# Editing a minibinder against a Campylobacter YopX domain protein

The surface this binder covers belongs to a YopX domain-containing protein from Campylobacter concisus. It combines strands, which carry tryptophan, glutamate and lysine side chains, with loops that expose isoleucine, tyrosine, alanine and methionine. Our minibinder, 93 residues long, meets it mostly with strands of its own.

Target sequence: MTTQEKIDIIKFYDEGREIEIRCKDSDNAWSKYDNNLCGDFDFRAFEYRINPRKFKVGDVVISKKLEGKILYQHAIETIDDIRIDFYIVNAGSRLPFESEDKFIKINEVLWYFESLGQDGYWKKTNIRMSFLEAKKEFESDESVLRYEPIYAMGFRLKEQQ

Starting binder: QKIDIVVNRYKDGDRDIGVVEVDLDDFDKDGDTYEGEFDAEDLDLDDDDGLTIIIYINDDGEVEVEVESDDKDYSSYASRIDDNIIVIVLKEN

Predicted starting complex, target first:
């Protein structure tokens, strides 16, 4: 670990982020670091990391329970910050870590897309597709000026067979 | 049956979704065709004329739509997303 990485670990702990600890050069499982129980940071004897989370700042997520439903304003959440036991999402709302498995990134689900042609008309895709599939289809097509997901028609999970 | 008419608008680079819920029973039915007329204000549209929405529902429940306005040209498309929910998207061309 660099000096800056060590400084960042200490800073994140002071800011209330969950830090994990294990013996250096070991296959031991990561455990929660607590200064009162584990002692002061000792980077010669231990490894430390920020508790890895499913989502990162900037990810755009949606609840899996909304599959196939009309999506209204604010149904789609952007991860704005990560705190000790929750994400901060749109408008400062909290998303607890224990709920993170109920959410999925919007680029990992299937949407209907709409596209604007050079003829000035919008068209809907016949099937739902991922953002990656839409990029592949529409960005190679010179007749398409822009394309966007149709959030109002809802999404499907890829493994819903 | 309830129908949600979704008006996709772009205001200052932001996507805005207006949703107007209507009842299919208020449409004039002729066979598989349902015709309804709407004031532009009711759909939160900037249109000097009303809109005529024509919905086609086949025996399998599949939905198609046409939209007519004397003032503006629209792209429209529809999908059934639930047994009780039809979504119609209107986009000004």
């Amino acid at each position: 670990m660099t000096t800056q990485e060590k400084i960042d670990i200490i800073k994140f702990y002071d800011e209330g982020r969950e830090i994990e600890i294990r013996c250096k050069d070991s296959d031991n499982a990561w455990s929660k670091y607590d200064n009162n129980l584990c002692g002061d940071f000792d980077f010669r004897a231990f490894e430390y990391r920020i508790n890895p989370r499913k989502f990162k700042v900037g990810d755009v997520v949606i609840s899996k329970k909304l599959e196939g439903k009309i999506l209204y304003q604010h149904a789609i959440e952007t991860i704005d910050d990560i705190r000790i036991d929750f994400y901060i999402v749109n408008a400062g709302s909290r998303l607890p870590f224990e709920s993170e498995d109920k959410f999925i990134k919007i680029n990992e689900v299937l949407w209907y897309f709409e596209s604007l042609g050079q003829d000035g008309y919008w068209k809907k895709t016949n099937i739902r597709m991922s953002f990656l599939e839409a990029k592949k289809e529409f960005e190679s097509d010179e007749s398409v000026l822009r394309y966007e997901p149709i959030y109002a028609m809802g999404f499907r999970l890829k493994e819903q067979q | 049956q309830k129908i949600d008419i979704v008006v996709n608008r772009y205001k200052d680079g932001d996507r805005d979704i207006g949703v107007v819920e209507v009842d299919l029973d208020d449409f004039d039915k002729d066979g598989d065709t349902y015709e309804g007329e709407f004031d532009a204000e009711d759909l939160d549209l900037d249109d000097d004329d009303g809109l005529t929405i024509i919905i086609y529902i086949n025996d399998d429940g599949e939905v198609e739509v046409e939209v007519e306005s004397d003032d503006k040209d629209y792209s429209s498309y529809a999908s059934r997303i639930d047994d009780n929910i039809i979504v119609i998207v209107l986009k000004e061309n």

All structures and outcomes here are computed, and none has been measured. Each mutant is built on the best design so far, called the working design, and compared with it. Edited positions always belong to the binder.

## 1. Position 92

Glu92, on the binder's eighth strand, has no steady contact with the target. What happens to predicted binding with glutamine in its place?

Result: It likely stays put, and the working design is unchanged. Gln92 makes no lasting contact either, so the charge here seems to matter little.

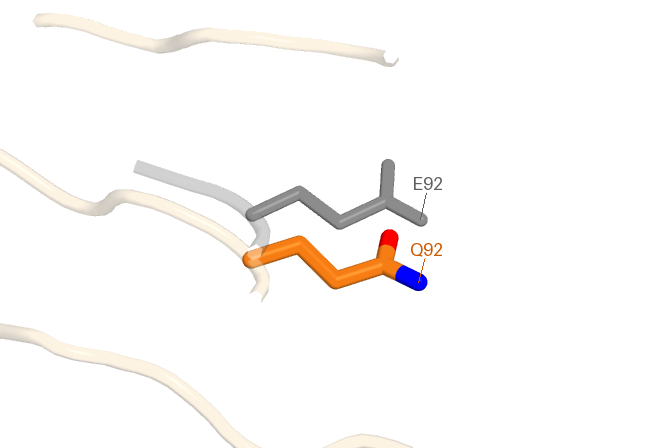
Glutamine (orange) in place of Glu92 (gray), with no target residue, otherwise shown in blue, near enough to draw. Here and below, any dashes link polar atoms that lie close in one sampled model; the text goes by what most predictions agree on, which may be fewer bonds.

## 2. Positions 77 and 92

Tyr77, on the seventh strand, hydrogen-bonds to the target's Glu114 and nestles among its Trp122, Lys123, Lys124 and Ile150. Could threonine in place of Tyr77, with leucine in place of the uninvolved Glu92, boost binding?

Result: No, it likely reduces binding sharply. The model cannot place this mutant reliably. Threonine has a hydroxyl but probably lacks the reach to fill the tyrosine's site, though the leucine may also contribute.

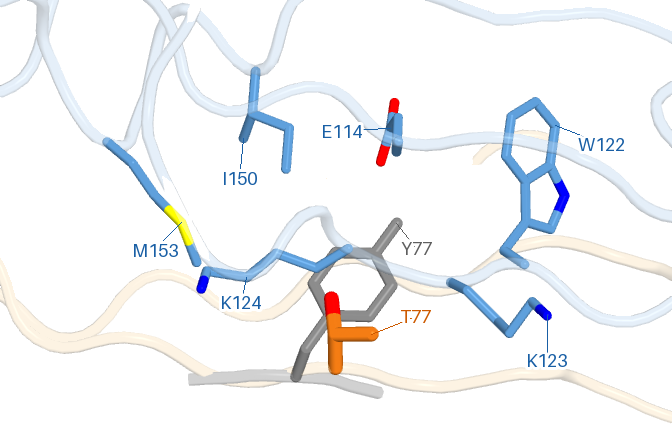
Threonine in place of Tyr77, overlaid on the earlier pose, with target Glu114, Trp122 and Ile150.

## 3. Positions 17 and 77

This mutant has leucine in place of both Tyr77 and Ile17, a second-strand residue with no steady target contact. Should we consider it a downgrade?

Result: Yes, a large predicted downgrade, with no dependable binding arrangement. The edit at 17 is chemically mild, so suspicion falls on Leu77, which offers neither a flat ring nor a hydrogen bond to the target's Glu114.

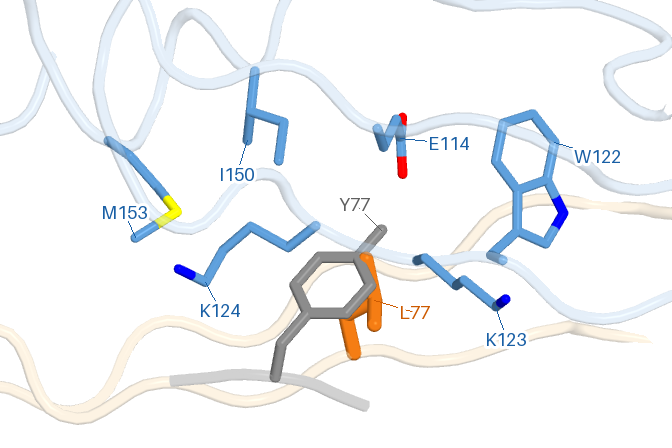
Leucine in place of Tyr77, beside target Glu114, Trp122 and Ile150.

## 4. Positions 15 and 87

Arg15 forms a salt bridge with the target's Glu148 and a hydrogen bond to its Pro149 backbone. Val87, on the eighth strand, rests against the target's Ile70, Ala152 and Met153. What should lysine in place of Arg15 and tryptophan in place of Val87 do to binding?

Result: Probably weaken it greatly. No convincing complex emerges. Lysine keeps the positive charge, so the likelier cause is tryptophan crowding a spot that suits a small hydrophobic residue.

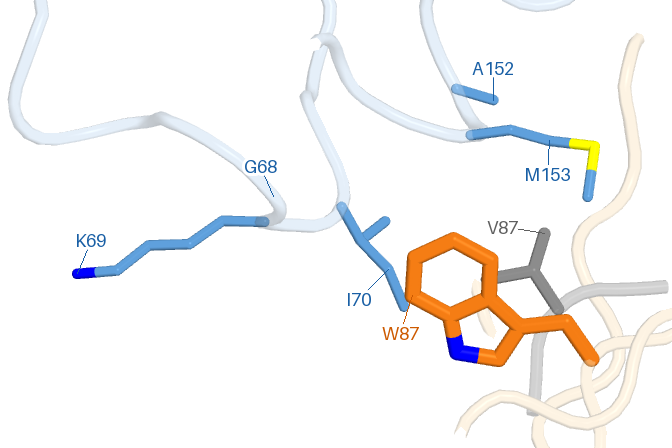
Tryptophan in place of Val87, near target Ile70, Ala152 and Met153.

## 5. Position 79

Ser79, on the seventh strand, lies against the target's Met153. With leucine in place of Ser79, is the mutant a stronger or weaker binder?

Result: Stronger, by prediction, and it becomes the working design. Leu79 reaches the target's Tyr112 as well as Met153, and its branched hydrocarbon plausibly fills space that serine leaves open.

Other contacts shift too. The binder's Asn8 meets the target's Ala152, and Asn93 hydrogen-bonds to the target's Trp122 backbone. Meanwhile Asp4 leaves the target's Ile70, Val6 leaves Ala152, and Arg15 loses its salt bridge.

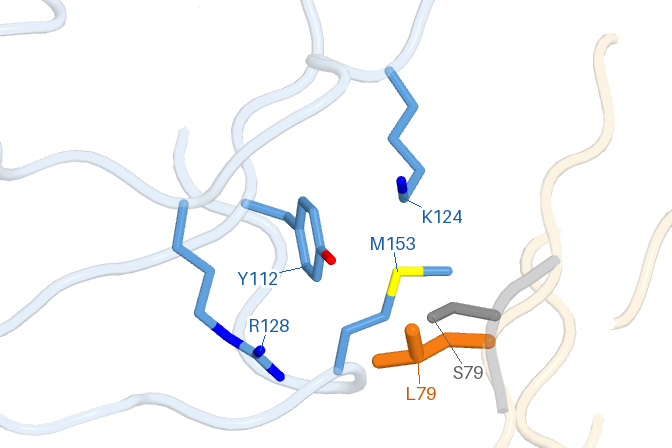
Leucine in place of Ser79, with target Tyr112 and Met153.

## 6. Positions 77 and 93

Tyr77 now also touches the target's Met153. Asn93, the binder's last residue, leans on the target's Tyr121 while bonding to the Trp122 backbone. Does valine in place of Tyr77, with tryptophan in place of Asn93, give better affinity?

Result: No, far poorer predicted affinity, and the binder's placement becomes uncertain. Valine probably leaves much of the tyrosine's site empty, while tryptophan lacks asparagine's compact amide. Either could account for the loss.

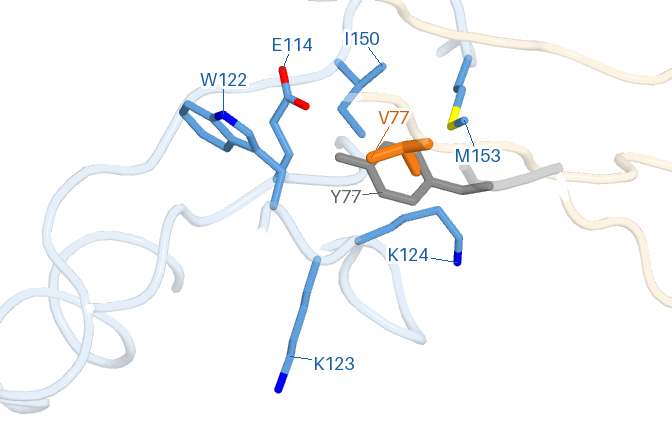
Valine in place of Tyr77, among target Glu114, Trp122 and Met153.

## 7. Positions 77 and 92

Tyr77 still bonds to the target's Glu114, and Glu92 now just grazes its Trp122. What happens to binding with phenylalanine in place of Tyr77 and tryptophan in place of Glu92?

Result: It likely goes down a long way, with no trustworthy model of the complex. Phenylalanine keeps the ring and drops only the hydroxyl, which hints that the hydrogen bond matters. However, the bulky Trp92 could be responsible instead.

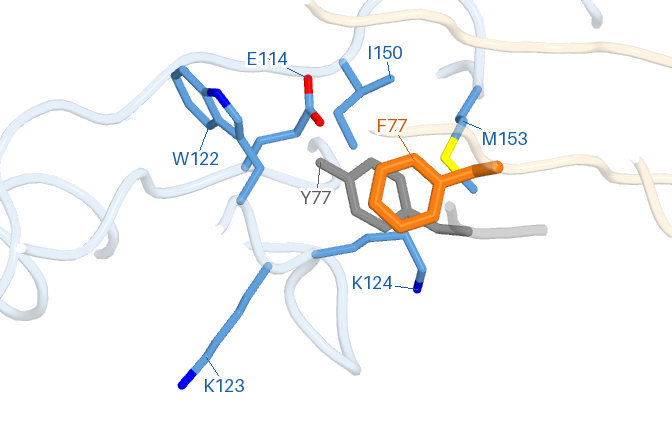
Phenylalanine in place of Tyr77, next to target Glu114, Trp122 and Lys124.

## 8. Positions 79 and 91

Leu79 contacts the target's Tyr112 and Met153. Lys91, on the eighth strand, lies along the target's Trp122 and forms salt bridges with its Glu114 and Glu148. Could methionine in place of Leu79 and tyrosine in place of Lys91 boost binding?

Result: No, they likely reduce it severely. The model finds no secure fit. Tyrosine removes a positive charge from between acidic partners, which seems more damaging than exchanging leucine for methionine, although neither edit is tested alone.

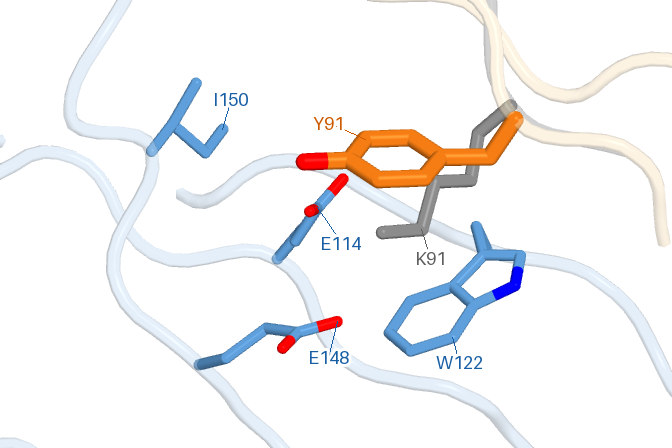
Tyrosine in place of Lys91, overlaid on the earlier pose, with target Glu114, Trp122 and Glu148.

## 9. Positions 77 and 78

Next to Tyr77 and its partner, the target's Glu114, the binder's Ala78 brushes the target's Met153. Is glutamate in place of Tyr77, with aspartate in place of Ala78, a downgrade?

Result: Yes, a steep predicted downgrade, leaving the binder without a credible position. Glu77 would bring negative charge up to the target's Glu114, and aspartate is generally poor at forming strands.

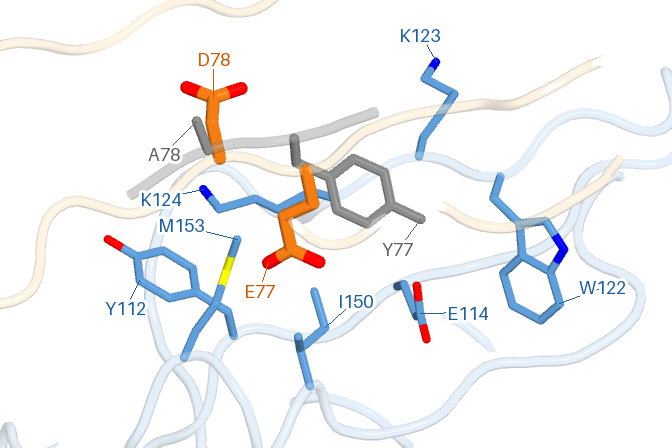
Glutamate in place of Tyr77 and aspartate in place of Ala78, overlaid on the earlier pose, with target Glu114, Trp122 and Met153.

## 10. Positions 4 and 8

On the first strand, Asp4 has no steady target contact, while Asn8 touches the target's Ala152. What should we expect from glutamate in place of Asp4 and phenylalanine in place of Asn8?

Result: They probably strengthen binding, and both join the working design. Phe8 contacts the target's Ile70, Tyr72 and Ala152. The binder's Val6 also meets Tyr72, while Glu4 only skims it. An aromatic ring covering this hydrophobic patch is the likeliest explanation, but the two edits share the credit.

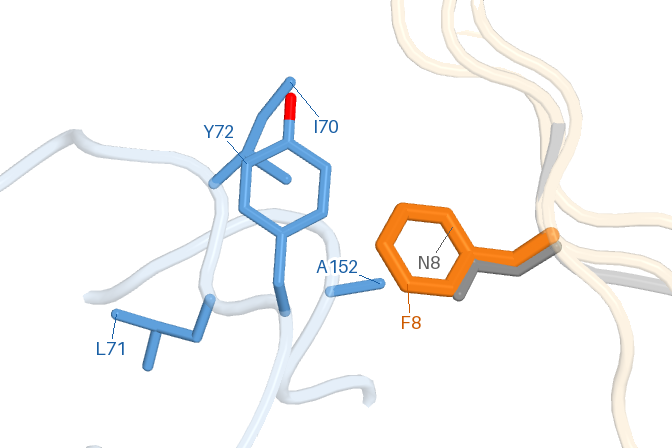
Phenylalanine in place of Asn8, beside target Ile70, Tyr72 and Ala152.

## 11. Positions 15 and 79

Arg15 now only brushes the target's Tyr72, and Leu79 sits against its Tyr112 and Met153. Is the mutant with tyrosine in place of Arg15 and phenylalanine in place of Leu79 stronger or weaker?

Result: Much weaker, the model predicts. Tyr15 makes only glancing contact with the target's Tyr72 and Gln73. Phe79 keeps Met153 but trades Tyr112 for Lys124. The binder's Glu92 and Asn93 lose their hydrogen bonds to the target's Trp122 backbone, and Asn93 leaves Tyr121. The larger ring at 79 may shift the binder enough to loosen its tail.

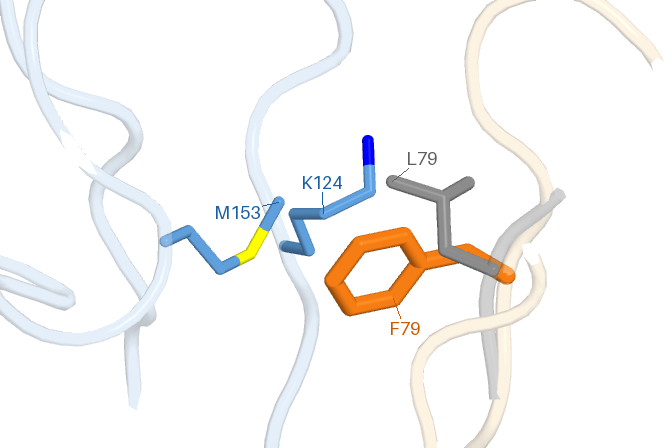
Phenylalanine in place of Leu79, with the earlier binder overlaid on the new pose, near target Lys124 and Met153.

## 12. Positions 92 and 93

In the working design, Glu92's backbone and Asn93 both hydrogen-bond to the target's Trp122, and Asn93 also touches its Tyr121. Does isoleucine in place of Glu92, with tyrosine in place of Asn93, give better affinity?

Result: No, predicted affinity is far poorer, and no reliable complex forms in the model. A backbone bond can in principle survive a side-chain swap, so losing the small polar asparagine seems the more direct problem.

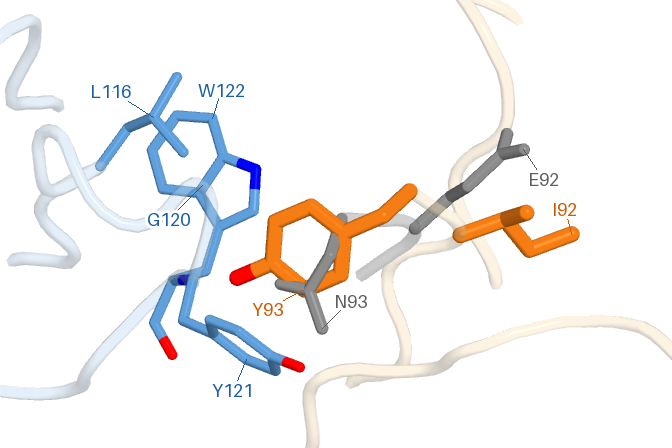
Isoleucine in place of Glu92 and tyrosine in place of Asn93, overlaid on the earlier pose, with target Tyr121 and Trp122.

## 13. Position 75

Ser75, on the seventh strand, tucks against the target's Trp122 and hydrogen-bonds to its backbone. What happens to binding with phenylalanine in place of Ser75?

Result: It likely drops steeply, and the model cannot settle on a placement. This lone edit puts the loss squarely on position 75. Phenylalanine has no hydroxyl to bond with and is probably too large for such a close approach.

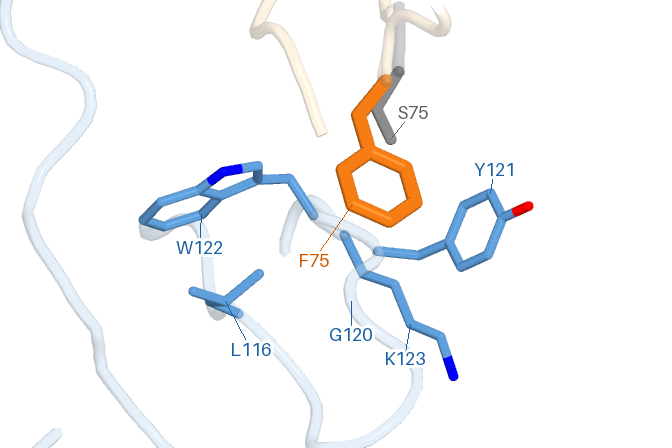
Phenylalanine in place of Ser75, overlaid on the earlier pose, with target Tyr121, Trp122 and Lys123.

## 14. Positions 4 and 73

Glu4 lightly touches the target's Tyr72, and Asp73, in a binder loop, lightly touches its Tyr121. Could alanine in place of Glu4 and phenylalanine in place of Asp73 boost binding?

Result: No, they likely cut it heavily, leaving the complex in doubt. Such faint contacts do not explain so large a loss. One possibility is that Asp73 helps shape its loop.

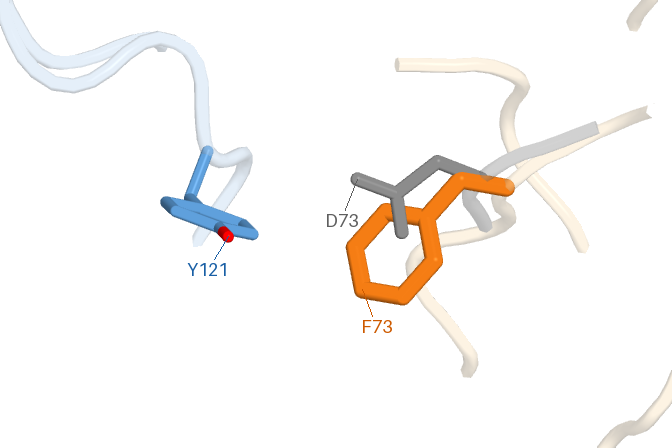
Phenylalanine in place of Asp73, near target Tyr121.

## 15. Positions 15 and 81

Arg15 grazes the target's Tyr72, while Ile81, on the seventh strand, rests on its Ile70. Should glutamine in place of Arg15 and threonine in place of Ile81 count as a downgrade?

Result: No, a predicted upgrade, and both edits are kept. Gln15 has no steady contact, while Thr81 touches the target's Lys69 and Ile70. The binder's Asp82 gains a backbone-to-backbone hydrogen bond with the target's Gly68 and a salt bridge with its Arg156. In exchange, Val6 leaves the target's Tyr72 and Tyr77 leaves Trp122. The smaller threonine may let the Asp82 loop approach more closely, though its effect is not separated from glutamine's.

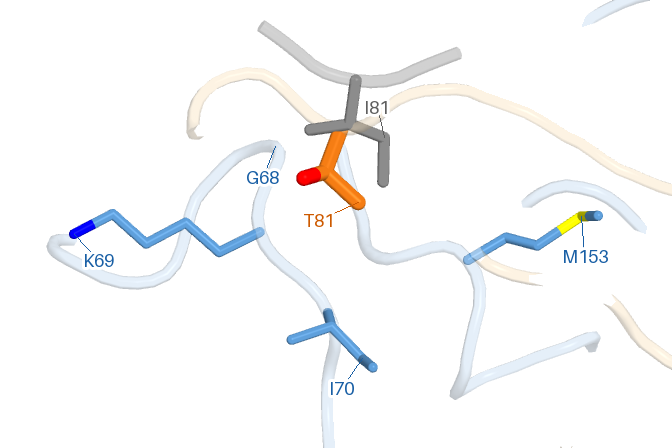
Threonine in place of Ile81, with target Gly68, Lys69 and Ile70.

## What this target wants

The best design overall carries Glu4, Phe8, Gln15, Leu79 and Thr81. It is predicted to bind far better than the starting binder, with a confidently modelled interface.

Final binder: QKIEIVVFRYKDGDQDIGVVEVDLDDFDKDGDTYEGEFDAEDLDLDDDDGLTIIIYINDDGEVEVEVESDDKDYSSYALRTDDNIIVIVLKEN

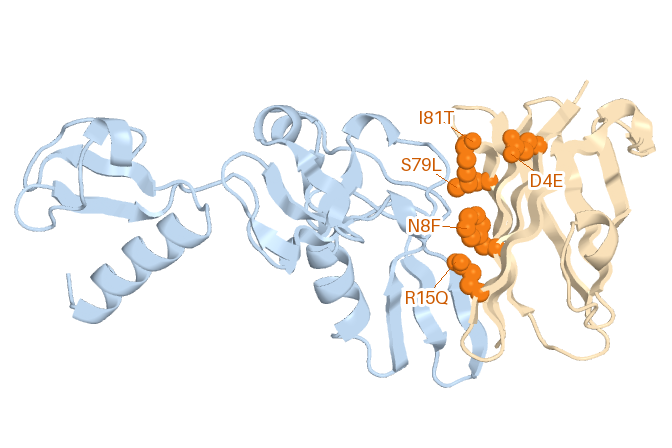
The final complex, with the target pale blue, the binder pale orange and the side chains that differ from the start as orange spheres.

Around the target's Trp122 and Glu114, the predictions favor keeping the binder's original residues: a small hydroxyl at 75, tyrosine at 77, a positive lysine at 91 and a compact amide at 93. Only Ser75 is tested alone, but every mutant that replaces any of these fares far worse.

On the hydrophobic loops, they favor leucine at 79 against the target's Tyr112 and Met153, an aromatic ring at 8 over Ile70, Tyr72 and Ala152, and a small valine at 87. At the edge, threonine at 81 accompanies Asp82's bonds to the target's Gly68 and Arg156, and position 15 needs no positive charge.

The predictions argue against negative charge facing the target's Glu114 and against adding bulk indiscriminately. Mutants that introduce aromatic rings at 73, 75, 79, 87, 91, 92 or 93 all lose ground, mostly alongside a second edit. Only at position 8 is a new ring part of a predicted gain.